Student: The target is an SMI1/KNR4 family protein from Serratia.

Target sequence: MTEINKAVNLFNGVCQQLGGEPNPPYQGEVNNYHFSRGIEDEQPEFWKQYGDFVRISDGIDFDGIIFHPLSKEDENNIFLNNDILSEEKGFYNEALDGFIVIGSNDTDTFVFNTENKKWEARDRIAVDYVYDSCDTLSDLIIVQMERLKKRHGL

Starting minibinder: NNAGKSPKQLALDEPKRKPLQALLAEQVEIFIATRSVRVARRVVAVLRRLRRLGPTEAIDEQLRYYQRFLAEAAAQ

Here is the predicted structure of the unmutated complex.
């Protein structure tokens, strides 16, 4: 069982314990996408880990903790959440240049930092402030699972 | 004052300014109530975004205030 599989199963187990329903696995192809904001088209480190994640559970959306799904049918998908940040759009924030936005919670935005290859939780408003910097997406998911457990006294 | 920007750039900037001003007002109210370091960091971030749209002396005075607060908090 892979590290990402363990992390997602643990998170989803907590969600189910609290009455939530895990998302089904993503079934389509996982291909490169142009994220704008100075992000190179080739992001193999990102797609390896994010792709593995969505193949287990296509996103997370529980108790205000969101990891964006890949499915374009989902209104909260990763493409829409990065498209709205394009340089010509009203939500553009220069401080997010070079970051792929992958999710959020009530205080943080979750990103893949394409410069240092870290998976980070940063303040949603003061985006230059880093709360967590993880080597893997698995670790970031575990950090958020531990926050979820603490919130509910588990 | 947005001296040095083209009329097209000013038109692109205008719709961005109002949401940032509203966010600033909200975060300033929270800061007054809490004196929170986290909220001061948020105020600075919003002020920097507003400054990129159009620097003013009022923005720079506010930045100096909050940045001093953050520096003093970090020294404690």
């Amino acid at each position: 069982m892979t590290e990402i599989n363990k992390a997602v199963n643990l998170f989803n187990g907590v969600c189910q314990q609290l009455g939530g329903e895990p998302n089904p696995p993503y079934q389509g192809e996982v291909n490169n996408y142009h994220f704008s904001r100075g992000i190179e088209d080739e992001q193999p480190e990102f797609w390896k880990q994010y792709g593995d994640f969505v193949r287990i559970s296509d996103g997370i959306d529980f108790d205000g903790i969101i990891f964006h799904p890949l499915s374009k049918e989902d209104e909260n998908n990763i493409f829409l959440n990065n498209d709205i940040l394009s340089e010509e759009k009203g939500f553009y924030n220069e401080a997010l240049d070079g970051f792929i936005v992958i999710g959020s919670n009530d205080t943080d935005t979750f990103v893949f930092n394409t410069e240092n290859k870290k998976w980070e939780a940063r303040d949603r408003i003061a985006v230059d402030y880093v709360y967590d910097s993880c080597d893997t997406l698995s670790d970031l998911i575990i950090v958020q699972m531990e926050r979820l457990k603490k919130r509910h006294g588990l | 004052n947005n001296a040095g920007k083209s009329p097209k750039q000013l038109a692109l900037d205008e719709p961005k300014r109002k949401p940032l001003q509203a966010l600033l007002a909200e975060q300033v109210e929270i800061f007054i109530a809490t004196r929170s370091v986290r909220v001061a960091r948020r105020v600075v971030a919003v002020l920097r975004r507003l400054r990129r749209l159009g620097p003013t002396e009022a923005i720079d005075e506010q930045l100096r205030y909050y940045q001093r607060f953050l520096a003093e908090a970090a020294a404690q």

Tutor: All structures and binding effects discussed here come from computer prediction, not from laboratory measurement.

Student: The first step mutates the binder with R38K and R42K. What happens?

Tutor: The pair is strongly disfavored by the calculation. Both arginines sit on helix 2, where R38 hydrogen-bonds to target Y131. R42 forms a salt bridge with target D123, packs against D123 and I125, and hydrogen-bonds to the T107 backbone. With the lysines, no reliable complex emerges. Charge is preserved, so arginine's reach or its flat, hydrogen-bonding tip may matter, though we cannot say at which position.

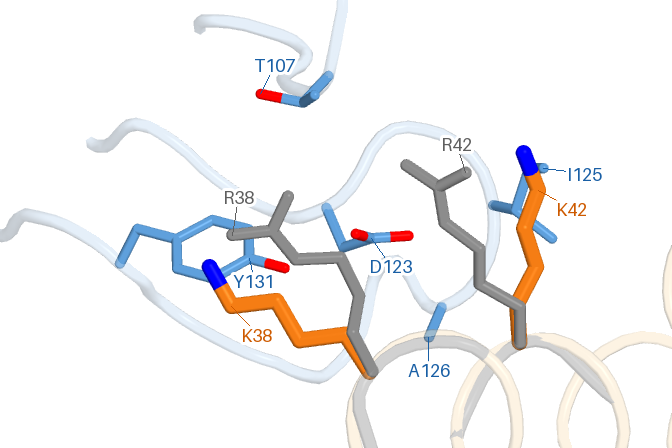
R38K and R42K are overlaid on the earlier pose near target T107, D123, I125 and Y131, with old side chains gray, new ones orange and target residues blue. The close-ups each come from a single predicted structure, whose polar contacts are dashed; a bond that most other predictions lack is treated as absent in the text.

Student: What about R49Q?

Tutor: It is a poorer predicted binder than the starting design, which remains the baseline. R49, further along helix 2, hydrogen-bonds to the backbone of target Y92 and lies against N93. Glutamine is shorter and neutral, and may not reach that loop; the binder's placement becomes uncertain.

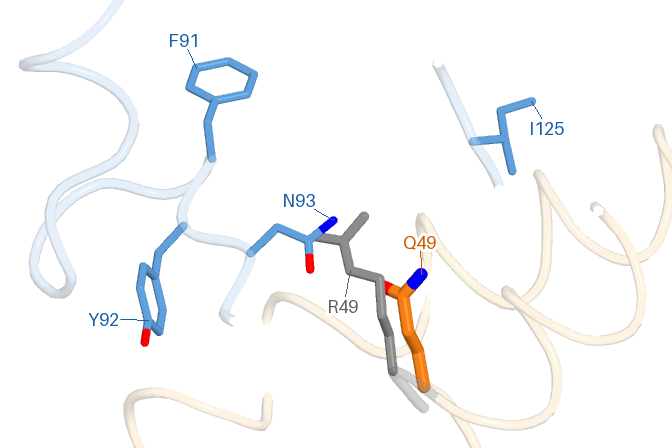
R49Q is shown with target F91, Y92, N93 and I125.

Student: And P15I together with R52K?

Tutor: The calculation favors this pair, and both mutations enter the baseline. On helix 2, K52 keeps R52's packing and salt bridge with target E94, so either positive side chain seems to suit that acid. Position 15, on helix 1, has no consistent target contact before or after. Replacing proline could steady the helix, but the contacts don't explain the gain, and neither mutation can be credited alone.

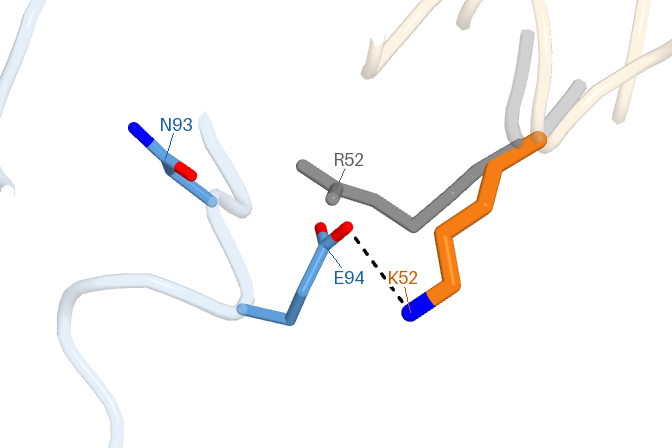
R52K appears beside target N93 and E94.

Student: How does K16Q fare?

Tutor: It is a better predicted binder and is carried forward. K16, on helix 1, only grazes target E87, whereas Q16 rests against G90. Glycine leaves the loop's backbone exposed, and a shorter, neutral side chain may settle there more easily.

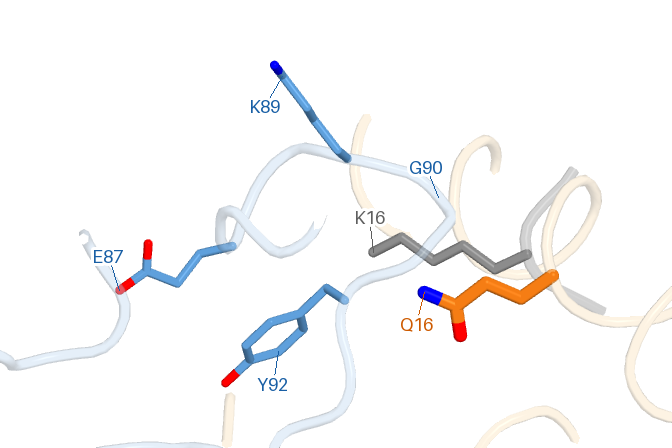
K16Q is drawn with target E87, K89, G90 and Y92.

Student: Suppose we combine R42I and A45F.

Tutor: That gives a much poorer predicted binder, with no dependable docking. Isoleucine cannot replace R42's salt bridge to target D123. A45, a turn along helix 2, fits against target A126, where a phenyl ring may be too bulky. Either change could be responsible.

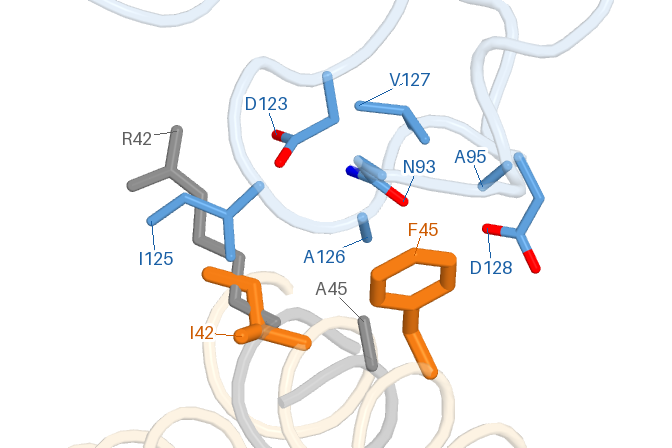
R42I and A45F are shown among target residues including D123, I125 and A126.

Student: What does R49K do?

Tutor: The calculation strongly disfavors it. In this baseline R49 lies against target N93, and with lysine the complex loses any well-defined arrangement. Positive charge alone appears insufficient; the loop may need arginine's broad guanidinium group.

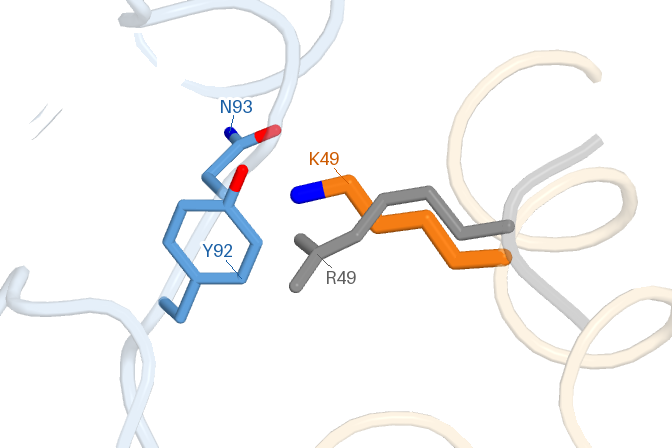
R49K is pictured next to target Y92 and N93.

Student: And R49Q, now on the baseline carrying I15, Q16 and K52?

Tutor: Here it is a far poorer predicted binder. R49's packing on target N93 gives way to a glutamine that only brushes N93 and I125. Binder Q16 gains a hydrogen bond to the target's Y92 backbone, but that evidently doesn't compensate.

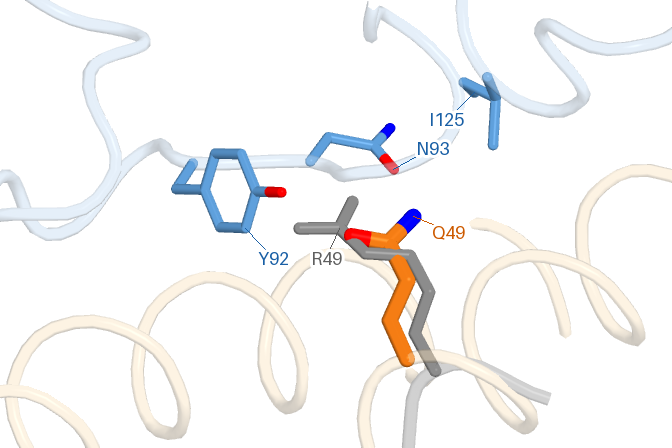
R49Q is displayed with target Y92, N93 and I125.

Student: How about R38M?

Tutor: It is favored by the calculation and joins the baseline. By this point R38 makes only glancing contact with target T107, D123 and Y131, while M38 packs against D123, Y129 and Y131. Flexible, nonpolar methionine plausibly suits those tyrosine rings. The gain comes even though binder R42 loses its hydrogen bond to the T107 backbone.

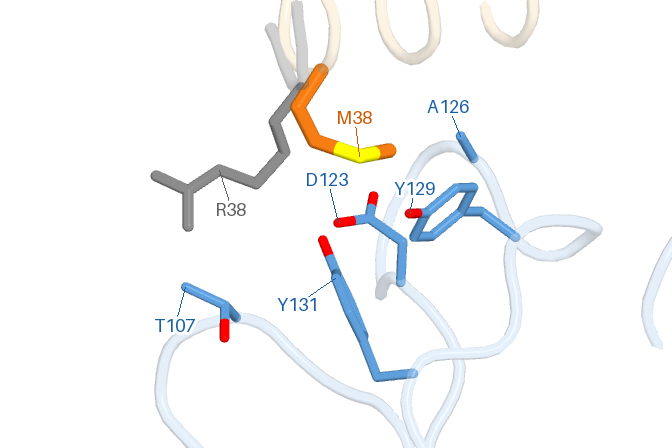
R38M is shown with target T107, D123, A126, Y129 and Y131.

Student: What follows from R42G?

Tutor: A much poorer predicted binder. Removing the side chain removes the salt bridge to target D123 and the packing on D123 and I125, and no trustworthy binding mode remains. Glycine may also loosen helix 2. This single mutation shows that position 42 matters in its own right.

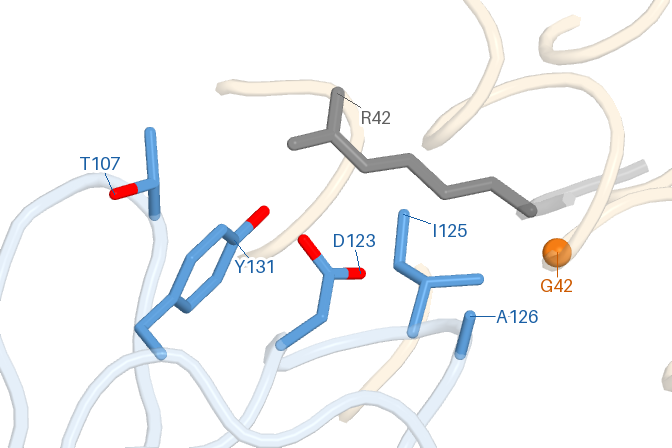
R42G is superimposed on the earlier pose near target T107, D123, I125 and Y131.

Student: What if the step is Q27E with K52H?

Tutor: The combination is heavily disfavored by the calculation. On helix 1, E27 packs on target I125 just as Q27 does. H52, however, has no lasting target contact, so K52's salt bridge to E94 is gone, and binder Q16 also leaves target G90. Histidine's shorter, mostly neutral side chain is a likely culprit, but the new negative charge at 27 could contribute.

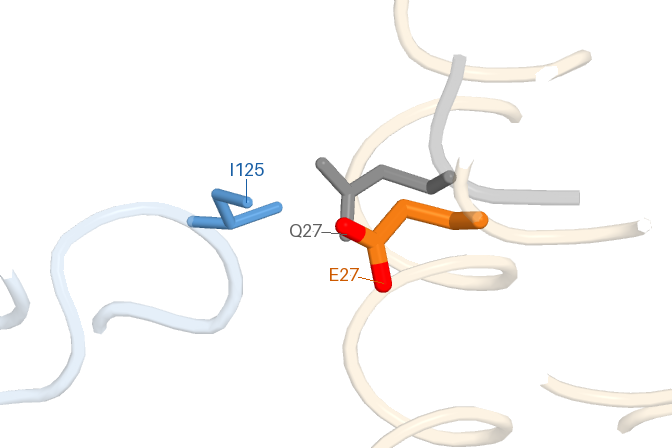
Q27E is drawn against target I125.

Student: How does R49N compare with the baseline?

Tutor: It is a far poorer predicted binder. In the current baseline R49 both hydrogen-bonds to the target's Y92 backbone and packs on N93. Asparagine retains just a faint touch on N93. It can donate hydrogen bonds, but is probably too short to deliver one here.

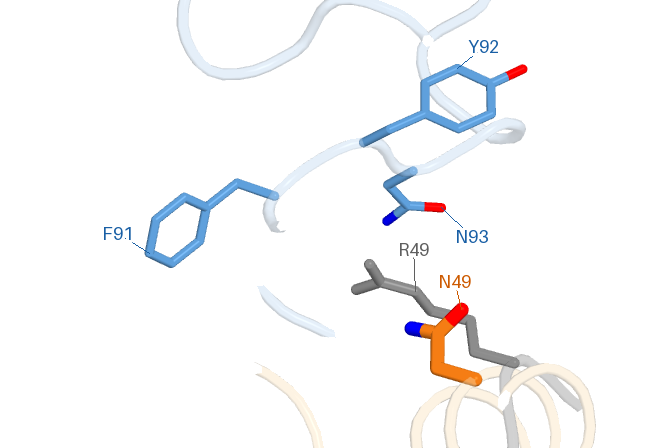
R49N appears with target F91, Y92 and N93.

Student: And M38I plus R49Q?

Tutor: The calculation strongly disfavors them. Branched I38 still packs on target D123 and Y129 but lacks methionine's contact with Y131. Q49 loses the bond to the Y92 backbone and scarcely meets N93. Binder R41 gains a salt bridge to target D128, without rescuing the design. Since R49Q is disfavored alone, isoleucine's share is unclear.

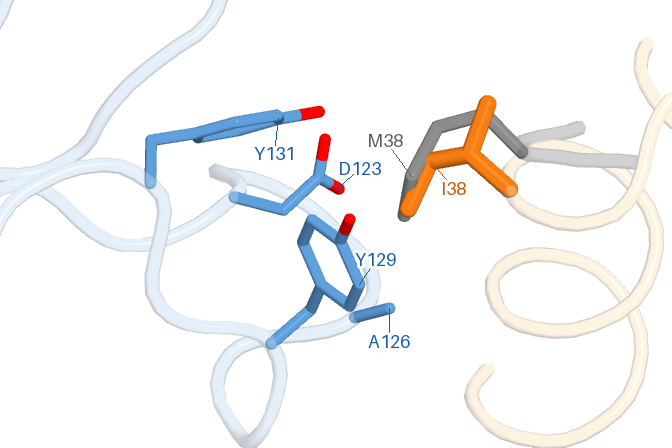
M38I is shown with target D123, A126, Y129 and Y131.

Student: What comes of R42H and Q62L?

Tutor: This variant is a poorer predicted binder. H42 hydrogen-bonds to target D123 and still packs on I125, but the salt bridge disappears, suggesting that histidine is only a partial substitute. Position 62, on helix 3, has no regular target contact with either residue, although an indirect effect is possible.

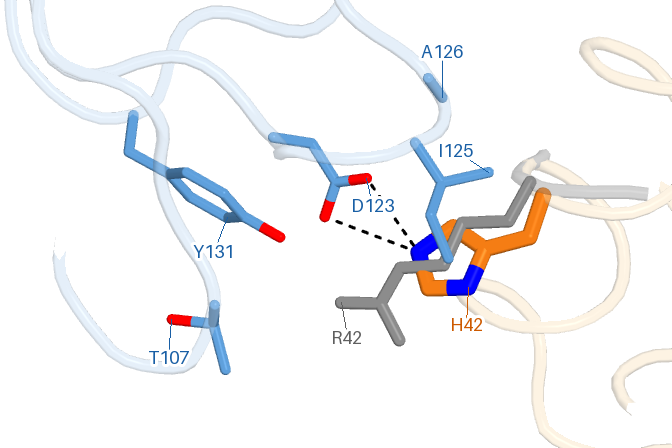
R42H is pictured with target T107, D123, I125 and Y131.

Student: How do L23R and R41L fare together?

Tutor: They are sharply disfavored by the calculation, which finds no convincing complex. L23, on helix 1, packs on target I125, and R41, on helix 2, lies against target Y129. The mutations put a charge beside a hydrophobic side chain and remove a long one from an aromatic ring. Either could hurt, and this step doesn't separate them.

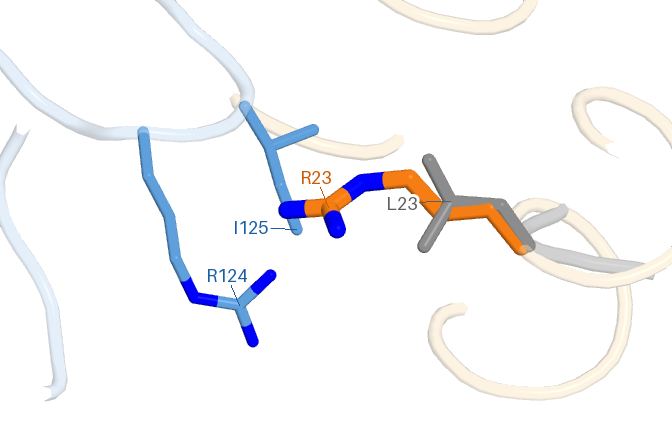
L23R is laid over the earlier pose beside target R124 and I125.

Student: What about R42Y with R49T?

Tutor: The result is a much poorer predicted binder whose position on the target is unresolved. Tyrosine has no positive charge to pair with target D123, and threonine is probably too short for R49's contacts with Y92 and N93. Both losses may count.

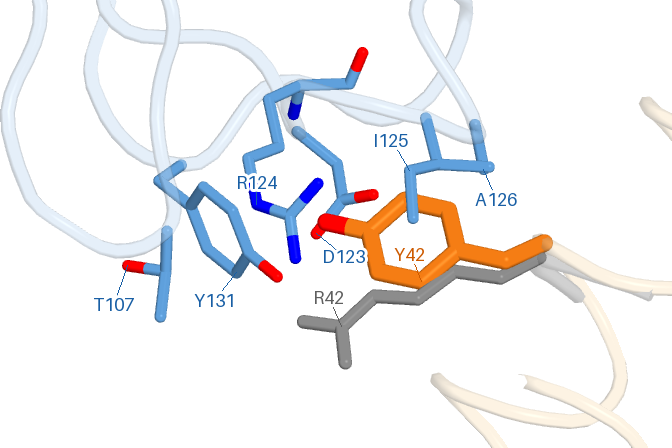
R42Y is overlaid on the earlier pose near target D123, R124, I125 and Y131.

Student: And R41K with R49K?

Tutor: The calculation strongly disfavors this pair, and no reliable docking survives. Despite keeping their charges, the lysines apparently fail to replace R41 against target Y129 and R49 against Y92 and N93. R49K is already very costly alone, so this says little about lysine at 41.

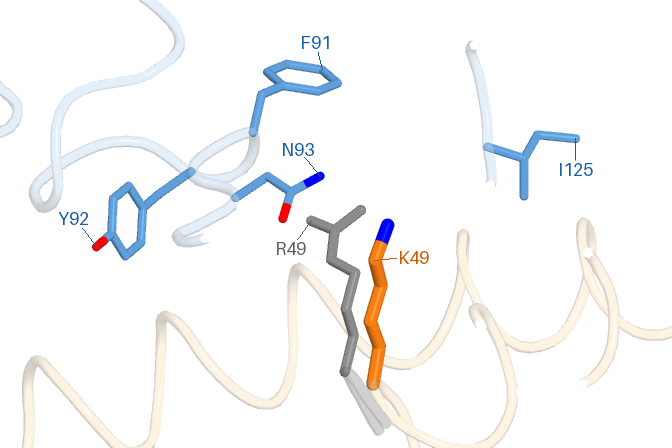
R49K is drawn with target F91, Y92, N93 and I125.

Student: What does R42I do by itself?

Tutor: It makes a far poorer predicted binder, again without a settled pose. Isoleucine might pack against target I125, but offers nothing to the charge of D123. The earlier loss with A45F could therefore come from R42I alone.

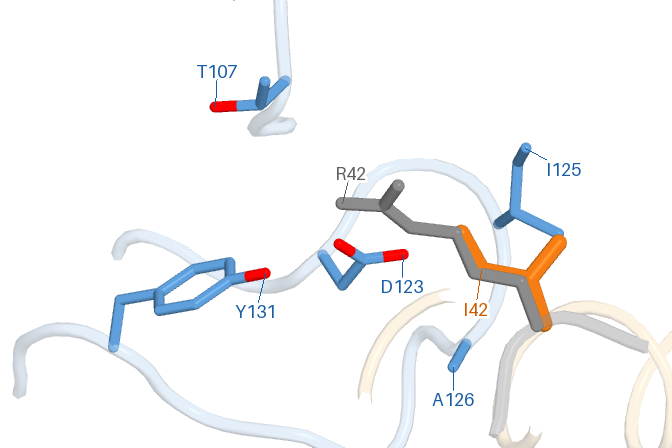
R42I is superimposed on the earlier pose near target T107, D123, I125 and Y131.

Student: Which design is best overall?

Tutor: The baseline carrying P15I, K16Q, R38M and R52K. It is a far better predicted binder than the starting design, and its interface is modelled with confidence.

Final sequence: NNAGKSPKQLALDEIQRKPLQALLAEQVEIFIATRSVMVARRVVAVLRRLRKLGPTEAIDEQLRYYQRFLAEAAAQ

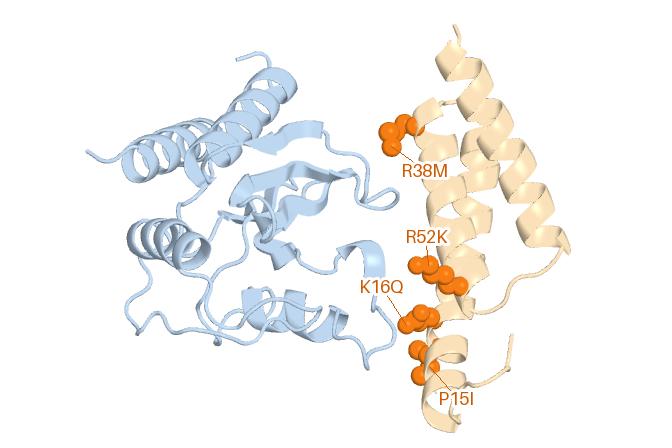
The final complex is shown with the target pale blue, the binder pale orange and the side chains that differ from the start as orange spheres.

Student: So what does this target want from a binder?

Tutor: The predictions favor an interface carried by helix 2, with arginine at binder positions 42 and 49. R42 pairs with target D123 while packing on I125, and R49 reaches the Y92 backbone and N93. Every variant replacing either is disfavored, even with lysine at 49.

Nearby, they favor methionine at 38 against target D123, Y129 and Y131, and a long positive side chain at 52 for target E94. On helix 1, glutamine is preferred to lysine at 16, beside target G90.

The best design also keeps L23 and Q27 on target I125, R41 on Y129 and the small A45 on A126. These are changed only in pairs, so their individual requirements are less certain, as is the contribution of I15. Above all, the predictions argue against shortening or neutralizing the side chains at 42 and 49, or assuming that keeping the charge is enough.